Target, a bacterial DUF2750 domain-containing protein: MQVSPVYKPISKDLFLKVGLFKSMMYCGVLWGLYKDGWAMSRHQDDPIFPFWLSAAHAERYVKAYWPNYTVRKIDPKDFNNALLPTLQRLNVIPALYTAKGLKVKLTALQMSQFFFSSQTLHFI

Starting binder, a nanobody of 124 residues: QVQLQESGGGLVQPGGSLRLSCAASGRTFSNTGLGWFRQAPGKGREFVASISYNGRNTDYTDSVKGRFTISRDNAKNTMYLQMNNLKPEDTATYYCARNDFPFYGRYPEDYQHWGQGTQVTVSS

Modelled complex:
Amino acid sequence: MQVSPVYKPISKDLFLKVGLFKSMMYCGVLWGLYKDGWAMSRHQDDPIFPFWLSAAHAERYVKAYWPNYTVRKIDPKDFNNALLPTLQRLNVIPALYTAKGLKVKLTALQMSQFFFSSQTLHFI
Amino acid sequence: QVQLQESGGGLVQPGGSLRLSCAASGRTFSNTGLGWFRQAPGKGREFVASISYNGRNTDYTDSVKGRFTISRDNAKNTMYLQMNNLKPEDTATYYCARNDFPFYGRYPEDYQHWGQGTQVTVSS
Repeated sequence: MQVSPVYKPISKDLFLKVGLFKSMMYCGVLWGLYKDGWAMSRHQDDPIFPFWLSAAHAERYVKAYWPNYTVRKIDPKDFNNALLPTLQRLNVIPALYTAKGLKVKLTALQMSQFFFSSQTLHFI
Repeated sequence: QVQLQESGGGLVQPGGSLRLSCAASGRTFSNTGLGWFRQAPGKGREFVASISYNGRNTDYTDSVKGRFTISRDNAKNTMYLQMNNLKPEDTATYYCARNDFPFYGRYPEDYQHWGQGTQVTVSS
């Protein structure tokens, strides 16, 4: 086996989502759900770590689906530098949610590469 | 697997000081949150202090604020609790704990790995 290329082809849908959310993820504040531990769930049998770009969206979601959880802030630098490596080690998939539900589901490595890399993504 | 070993406990007079150490084995120490808990006879396990993976965020129970300082040395895989101005009510078995996630936390459920404990006795 050999080193994979820095960029792999991604779907048009994912490319548009990266373009839409990258600056908010890189420069903003991230939010998870918390009650005596961080909220995790399943999507299509994958264990996921749900997170939001908006506290208001996260709070609306917790009121509907996760009673007694609170919304807890995650610094984007800590997210990329420590949480994503942890999720990768635990085989848990980071999943970006919006007001309408799950929007981006990528491996921890892909999440770091697509949203926290300073390199311009190339899509062919 | 992760193993944690506390040291530095002992007998001290009120107003005295002790420094507890928690040595960790295993990988990813620098990517985990850490905490100190204590348990006096006849009581449940009580949160004392916690620290994030990079040491920048700390939390303390109110009764120890200003007297206890949590710190970590990631190069040595060691966490510390400096305890000053000790009081008889600080008498307990002190446990170090490790969170797989890189964040601080107040609840025992935040922590997946626990040391065996070290006794601190403050006698008047």

The site spans the target's helical residues from Lys77 to Leu90, strand residues including Tyr34, Phe49, Arg72 and Ile74, and loop residues including Asp36 and Trp38. The nanobody meets it mainly through CDR3, whose Phe101, Pro102 and Phe103 lie against a largely hydrophobic patch. Numbering runs sequentially along each chain rather than following an antibody scheme.

All structures and outcomes here are computed, and none has been tested by experiment. Each variant edits the incumbent, the best binder so far, and is compared with it.

## Variant 1: CDR3

Would you expect Tyr107 to Asn with Gln112 to Asp to bind less well than the starting design? Yes, far weaker binding is predicted. Tyr107 rests against the target's Tyr34 and Asp36, while Gln112 has no steady contact. The variant cannot be placed reliably, so losing the ring and adding a charge both remain suspects. The starting design stays.

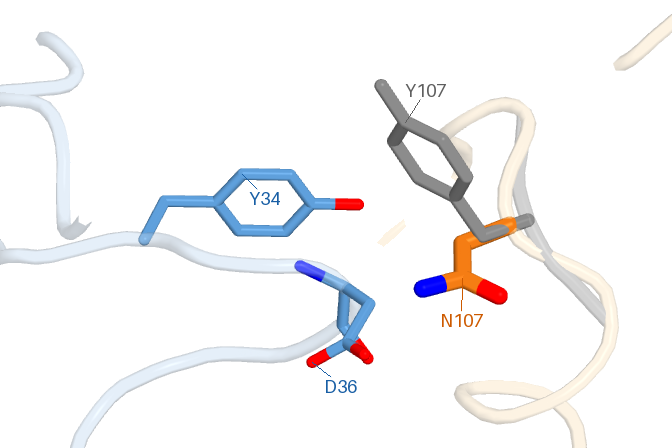
Tyr107 to Asn, overlaid on the earlier pose near the target's Tyr34 and Asp36, with the old side chain gray, the new one orange and target residues blue. In every panel, a dashed line is a polar contact in that particular model; only those that persist from model to model count as bonds in the text.

## Variant 2: CDR3

If you tried Gly105 to Ser with Tyr107 to Asn, what would you anticipate? The prediction is a large improvement. Gly105 only grazes the target's Tyr34, whereas Ser105 hydrogen-bonds to the backbone of target Asp36. Asn107 trades ring packing for a backbone-to-backbone bond with the same Asp36.

Elsewhere, the binder's Asn54 and Asp59 gain hydrogen bonds to the target's Asp78 and Tyr34, and Pro102 reaches target Thr86, while contacts with the target's Arg72, Leu87 and Arg89 are lost. Asn107 is evidently acceptable in this company, perhaps because serine helps seat the loop. Both edits are carried forward.

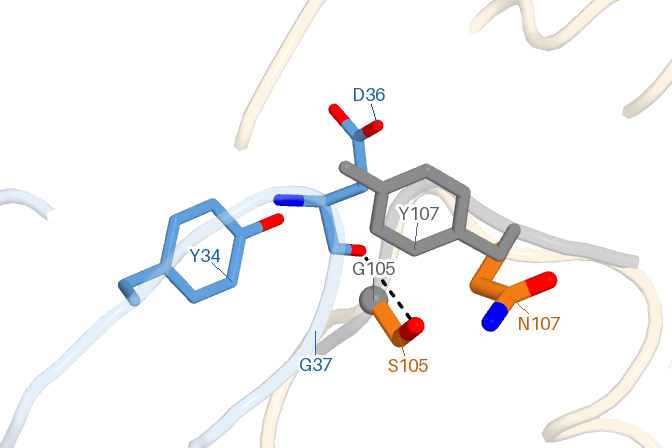
Gly105 to Ser and Tyr107 to Asn near the target's Tyr34, Asp36 and Gly37, with the old binder overlaid on the new pose.

## Variant 3: CDR1 and CDR3

Is a variant with Thr32 to Val, Gly33 to Ala and Glu109 to Gln predicted to bind more strongly? Yes, it appears to. None of these positions steadily touches the target before or after, so contacts do not explain the gain. All three edits join the incumbent.

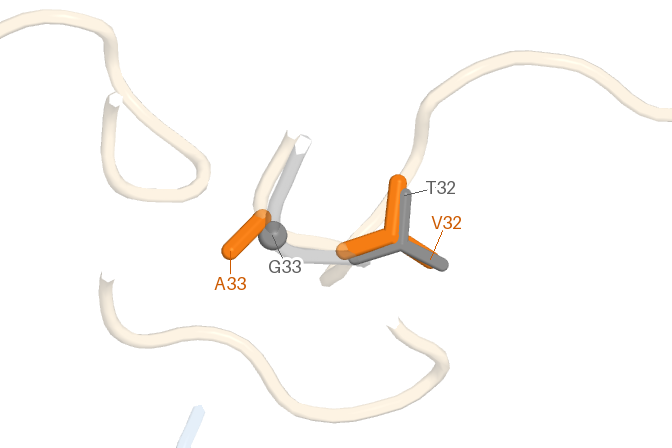
Thr32 to Val and Gly33 to Ala, with no target residue close enough to draw.

## Variant 4: CDR3

Does combining Asp100 to Glu, Tyr104 to Arg and Asn107 to Asp gain or lose affinity? It is predicted to lose a great deal. Glu100 adds a salt bridge to the target's Arg89 and packs against its Leu90. But Tyr104's packing on target Tyr34 and Trp38 and its hydrogen bonds to Trp38 and Arg72 give way to an arginine that hardly makes contact. Asp107 loses the backbone bond and sets a negative charge beside target Asp36. These costs plausibly outweigh the salt bridge, and the edits are dropped.

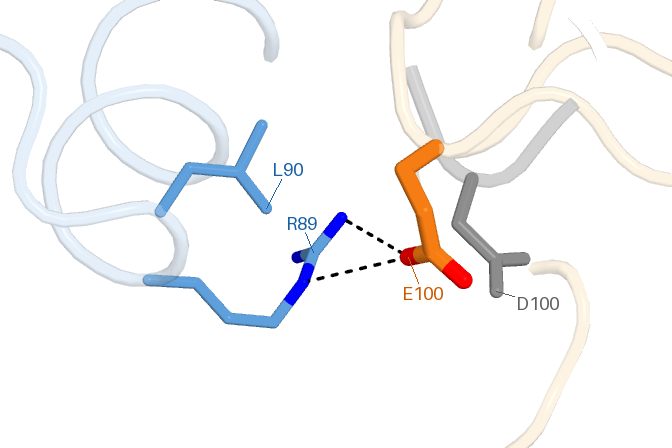
Asp100 to Glu beside the target's Arg89 and Leu90.

## Variant 5: CDR1 and CDR3

Do Asn31 to Met and Arg106 to Ile affect binding? They seem to: predicted binding weakens sharply. Asn31 sits against the target's Ala82, and Arg106 bonds through its backbone to target Tyr34 and Asp36. Branched isoleucine might distort that backbone, but no dependable pose emerges to show it. Neither edit is kept.

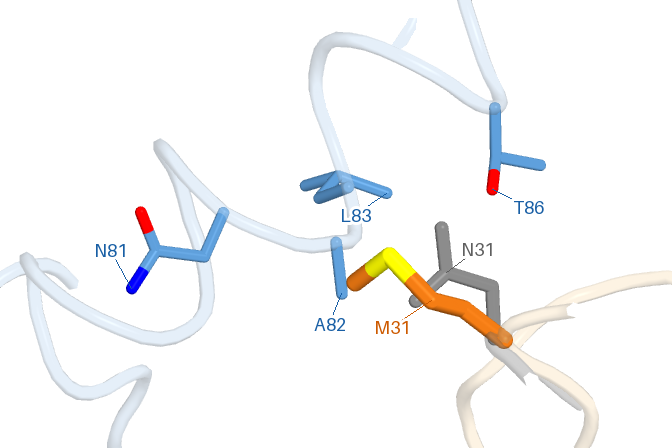
Asn31 to Met, overlaid on the earlier pose near the target's Asn81, Ala82, Leu83 and Thr86.

## Variant 6: CDR3

What is the expected outcome of Phe103 to Ile with Asp110 to His? Binding is probably much diminished, and the model finds no convincing placement. Phe103 lies among the target's Trp38, Ile74, Asp78 and Leu83, while Asp110 merely brushes target Gly37. Isoleucine may fill that space less well than a flat ring, though the edits are not separated. The incumbent stands.

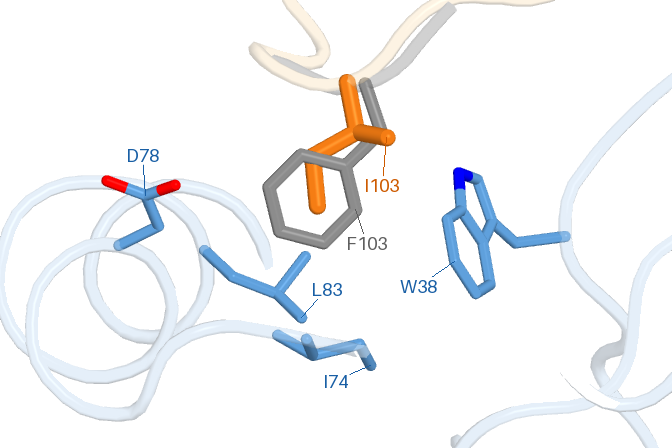
Phe103 to Ile among the target's Trp38, Ile74, Asp78 and Leu83.

## Variant 7: CDR3

Would you anticipate weaker binding from Asp100 to Trp with Tyr104 to Trp? Yes, the predicted drop is large, and the pose becomes uncertain. Asp100's backbone bonds to the target's Arg89, and Tyr104's side chain to its Arg72. Two bulky rings could crowd the loop, and tryptophan lacks tyrosine's hydroxyl. Both edits are discarded.

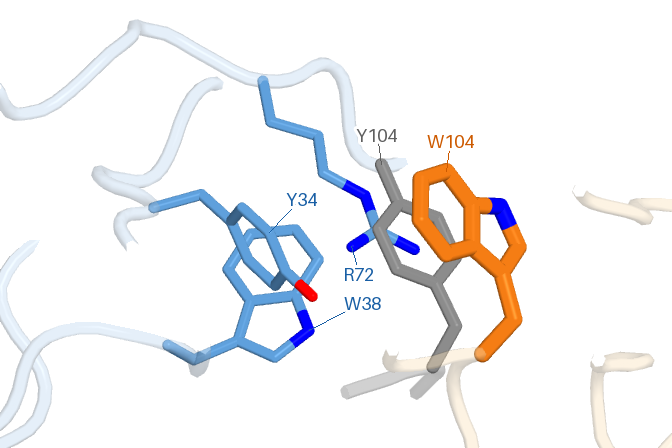
Tyr104 to Trp near the target's Tyr34, Trp38 and Arg72.

## Variant 8: CDR2

If you tried Tyr53 to Ser with Arg56 to Gln, what would you expect? A steep decline is predicted, with no settled binding position. Tyr53 hydrogen-bonds to the target's Asp78 and packs against Asp78 and Ala82; Arg56 has no steady contact here. Serine may be too small to cover that helix face, and glutamine removes a positive charge. The incumbent is unchanged.

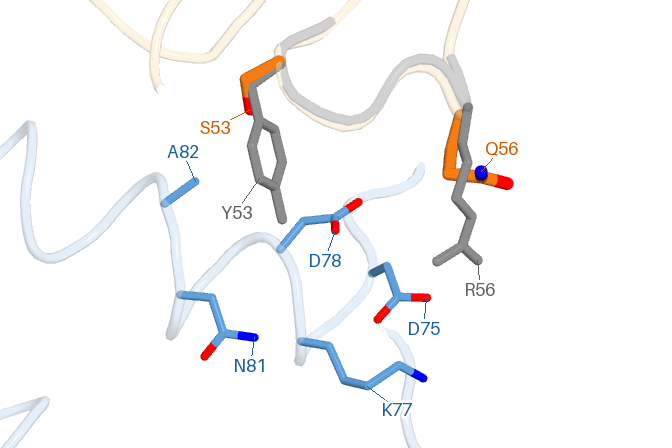
Tyr53 to Ser and Arg56 to Gln, overlaid on the earlier pose near the target's Asp75, Asp78 and Ala82.

## Variant 9: CDR2 and CDR3

Is Tyr53 to His with Asn107 to Gly predicted to bind more strongly? No, it appears far weaker and yields no trustworthy pose. Histidine may not reproduce Tyr53's fit against the target's Asp78 and Ala82, while flexible glycine could loosen the backbone that pairs with target Asp36. Neither edit goes forward.

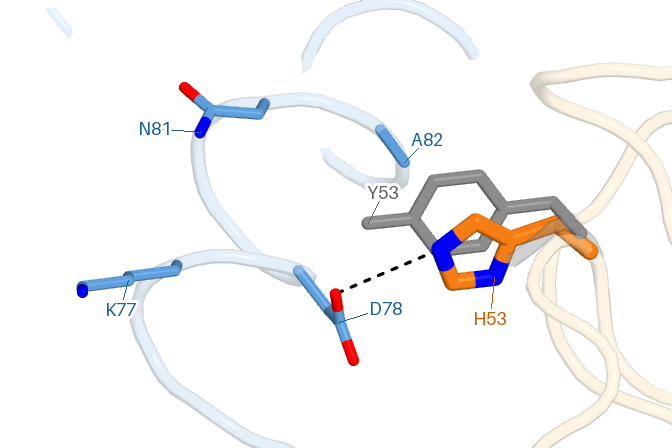
Tyr53 to His near the target's Lys77, Asp78, Asn81 and Ala82.

## Variant 10: CDR2 and CDR3

Does Tyr53 to His gain or lose affinity when paired with Arg106 to Thr? The model predicts a heavy loss and cannot place the binder firmly. Histidine at 53 is a shared suspect with the previous variant, but threonine also alters a residue that grips the target's Tyr34 and Asp36, so the cause stays open. The pair is set aside.

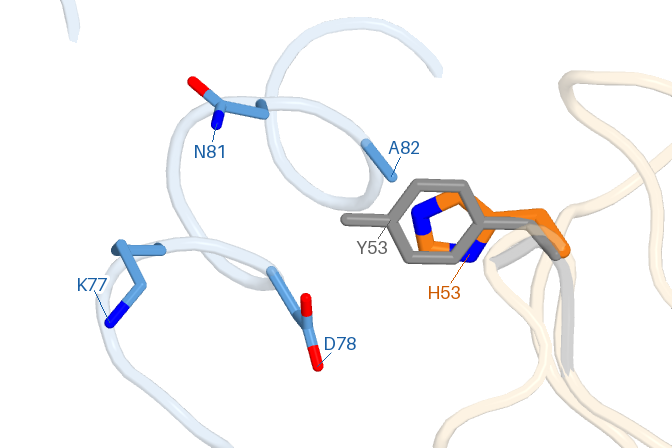
Tyr53 to His, overlaid on the earlier pose near the target's Asp78 and Ala82.

## Variant 11: CDR3

Do Pro102 to Gly, Phe103 to Tyr and Tyr104 to Met change binding? They seem to: it is predicted to be much weaker, with no reliable pose. Pro102 packs against the target's Ala82, Leu83 and Thr86, and its two neighbours against target Trp38. Losing proline's rigidity while altering both rings probably unsettles the centre of the interface. The incumbent remains.

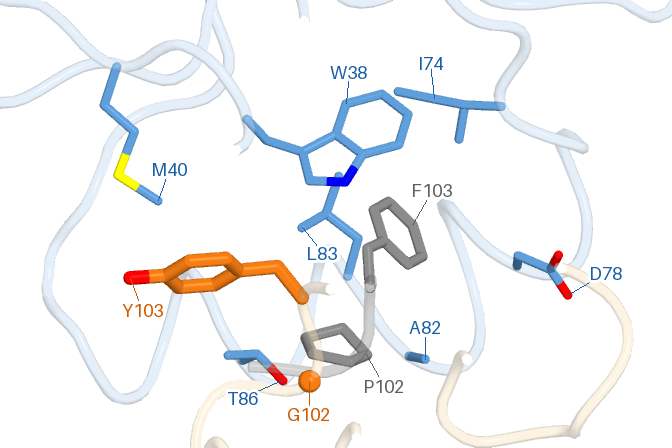
Pro102 to Gly and Phe103 to Tyr, overlaid on the earlier pose near the target's Trp38, Ile74, Leu83 and Thr86.

## Variant 12: CDR3

What is the expected outcome of Pro108 to Glu with Asp110 to Asn? Binding probably improves. Position 108 has no steady target contact either way, and position 110 just skims the target's Gly37 before and after. The contacts offer no explanation, though loop shape may play a part. This variant becomes the incumbent.

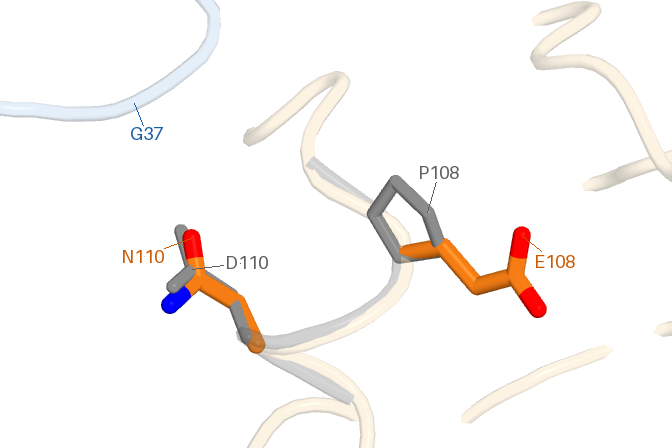
Pro108 to Glu and Asp110 to Asn, with the target's Gly37.

## Variant 13: CDR2 and CDR3

Would you expect Tyr53 to Val with Tyr104 to Glu to bind less well? No, comparable binding is predicted. Val53 loses the hydrogen bond to the target's Asp78 but still packs against Asp78 and Ala82. Glu104 keeps the packing on target Tyr34 and Trp38, hydrogen-bonds to Trp38 and forms a salt bridge with Arg72.

The binder's Arg56 and Asn57 gain contacts, while Phe101 leaves target Trp38 and Asn107 loses its backbone bond. Neither tyrosine seems indispensable when its main contacts are replaced, but with no net gain the incumbent stays.

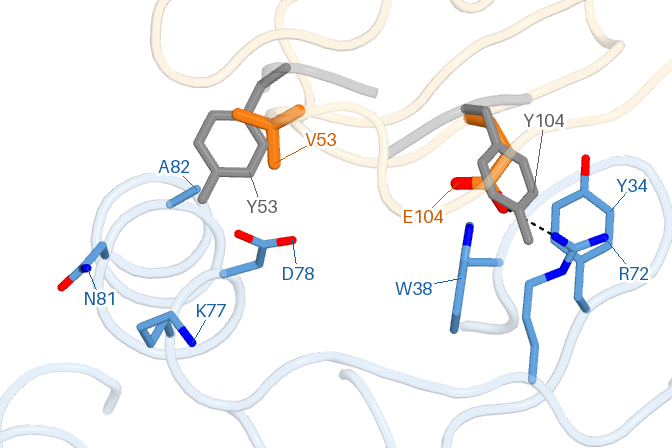
Tyr53 to Val and Tyr104 to Glu near the target's Tyr34, Trp38, Arg72, Asp78 and Ala82.

## Variant 14: CDR2

If you tried Asn54 to Leu with Arg56 to Thr, what would you anticipate? A decline is predicted. In the current incumbent, Asn54 hydrogen-bonds to the target's Asp78 and Arg56 forms a salt bridge with it. Leucine scarcely reaches that carboxylate and threonine makes no steady contact, so losing these polar partners is the likely cost. The edits are not kept.

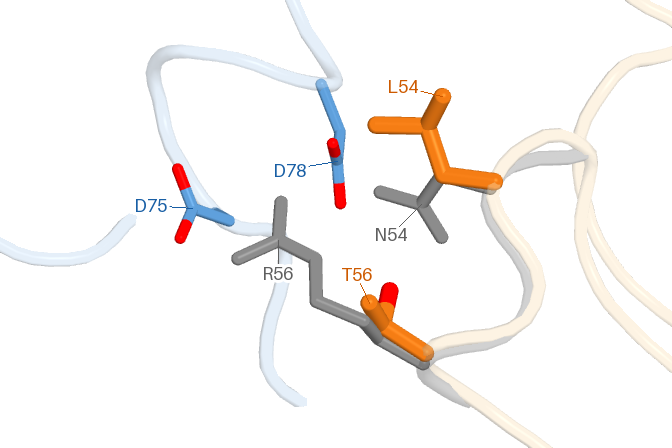
Asn54 to Leu and Arg56 to Thr near the target's Asp75 and Asp78.

## Variant 15: CDR3

Is Ser105 to Asn with Arg106 to Tyr predicted to bind more strongly? No, it appears much weaker, and its placement is unresolved. Both original residues hydrogen-bond to the backbone of the target's Asp36. A larger residue at 105 or a ring at 106 may spoil that close approach. The incumbent holds.

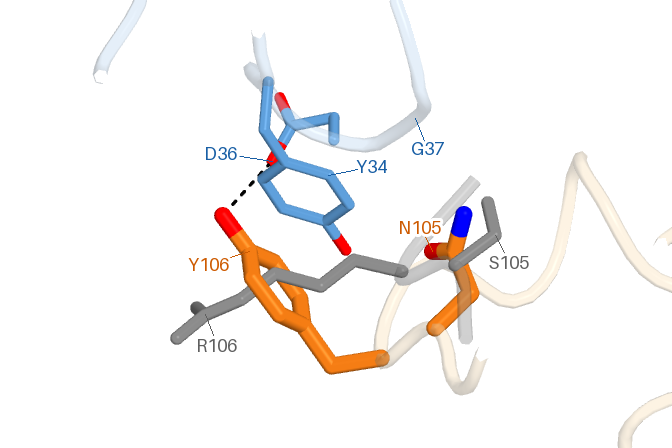
Ser105 to Asn and Arg106 to Tyr near the target's Tyr34, Asp36 and Gly37.

## Variant 16: CDR3

Does combining Phe103 to Tyr, Tyr104 to Ser and Arg106 to Ala gain or lose affinity? A large loss is predicted. Tyr103 and Ala106 keep their predecessors' contacts, and the binder's Asp59 gains a salt bridge to target Arg72. Ser104, however, retains only the backbone bond to target Trp38, losing the packing and the bond to Arg72. That points toward position 104 without isolating it. All three edits are dropped.

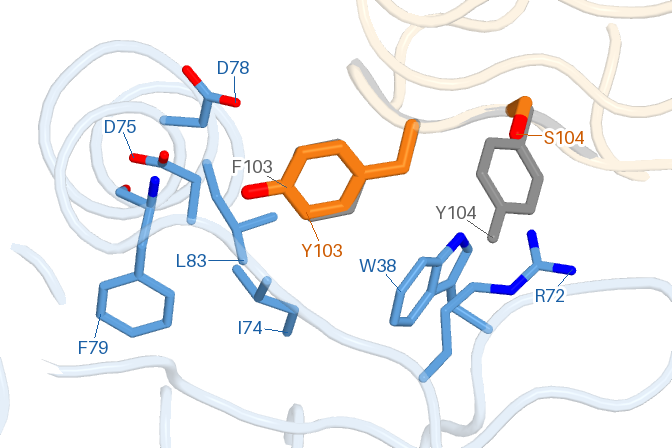
Phe103 to Tyr and Tyr104 to Ser near the target's Trp38, Arg72, Ile74, Asp78 and Leu83.

## Variant 17: CDR3

Do Phe101 to Leu and Tyr104 to Asn affect binding? They seem to: modelled binding weakens greatly. Phe101 nestles against the target's Trp38, Met40, Phe49 and Leu83, whereas leucine only grazes the nearby helix. Asn104 makes slight contact with target Tyr34 and Trp38, and the binder's Asp59 loses its bond to Tyr34. Both smaller side chains appear to leave the surface underfilled, and neither is adopted.

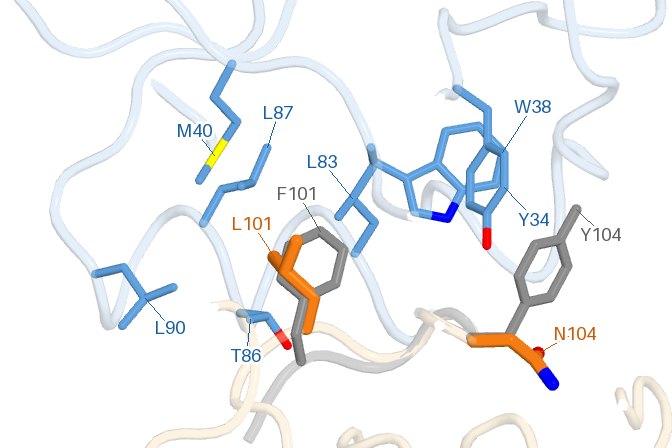
Phe101 to Leu and Tyr104 to Asn near the target's Tyr34, Trp38, Met40 and Leu83.

## Variant 18: CDR3

What is the expected outcome of Tyr104 to Phe with Asn107 to Phe? Binding is probably far weaker. Phe104 packs against the target's Tyr34 and Arg72 and keeps the backbone bond to Trp38, but loses the packing on Trp38 and the hydrogen bond to Arg72. Phe107 keeps its backbone bond and packs against target Asp36. The missing hydroxyl may matter, as may a nonpolar ring beside a carboxylate. The incumbent stays.

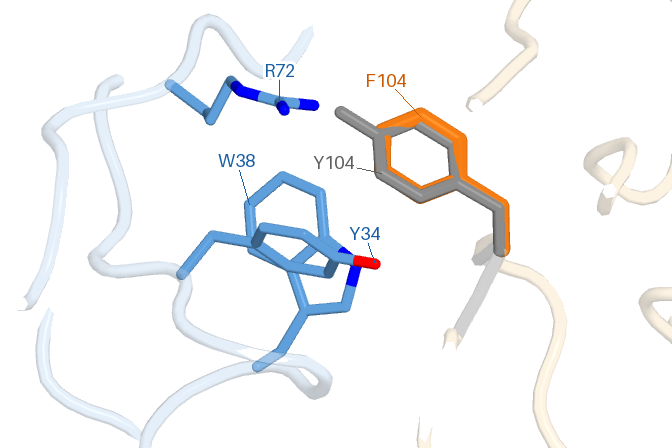
Tyr104 to Phe near the target's Tyr34, Trp38 and Arg72.

## What this target wants

The best design is variant 12, predicted to bind far better than the start and in a confidently modelled pose. It carries Thr32 to Val, Gly33 to Ala, Gly105 to Ser, Tyr107 to Asn, Pro108 to Glu, Glu109 to Gln and Asp110 to Asn.

Its sequence is: QVQLQESGGGLVQPGGSLRLSCAASGRTFSNVALGWFRQAPGKGREFVASISYNGRNTDYTDSVKGRFTISRDNAKNTMYLQMNNLKPEDTATYYCARNDFPFYSRNEQNYQHWGQGTQVTVSS

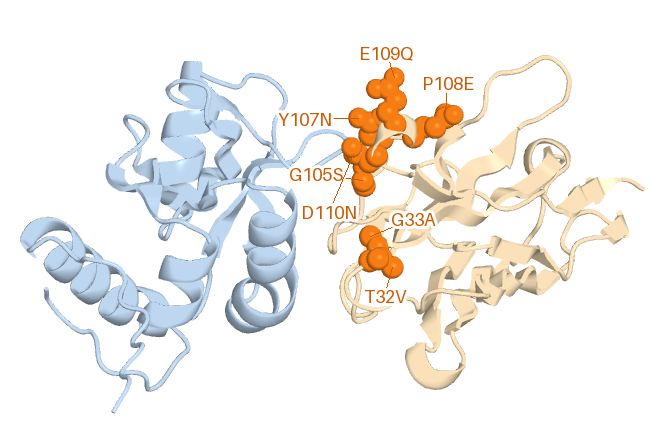
The whole final complex, with the target pale blue, the binder pale orange and side chains that differ from the start as orange spheres.

Because every variant combines edits, advice on single positions is inference. The predictions favor a CDR3 core of Phe101, Pro102 and Phe103 against the target's hydrophobic patch around Trp38 and Leu83. At binder position 104 they favor a side chain that both packs against target Tyr34 and Trp38 and bonds to Arg72, as tyrosine and glutamate do. Next comes Ser105, Arg106 and Asn107, a stretch that hydrogen-bonds to the backbone of target Asp36.

In CDR2, they favor a residue at 53 that packs against the target's helix, tyrosine or valine, with polar partners for target Asp78 at 54 and 56. Positions with little target contact, 32, 33 and 108 to 110, offer room for gains that contacts do not explain.

The predictions argue against shrinking the core side chains, placing arginine near the target's Arg72 or aspartate beside its Asp36, and stripping its Asp78 of polar partners.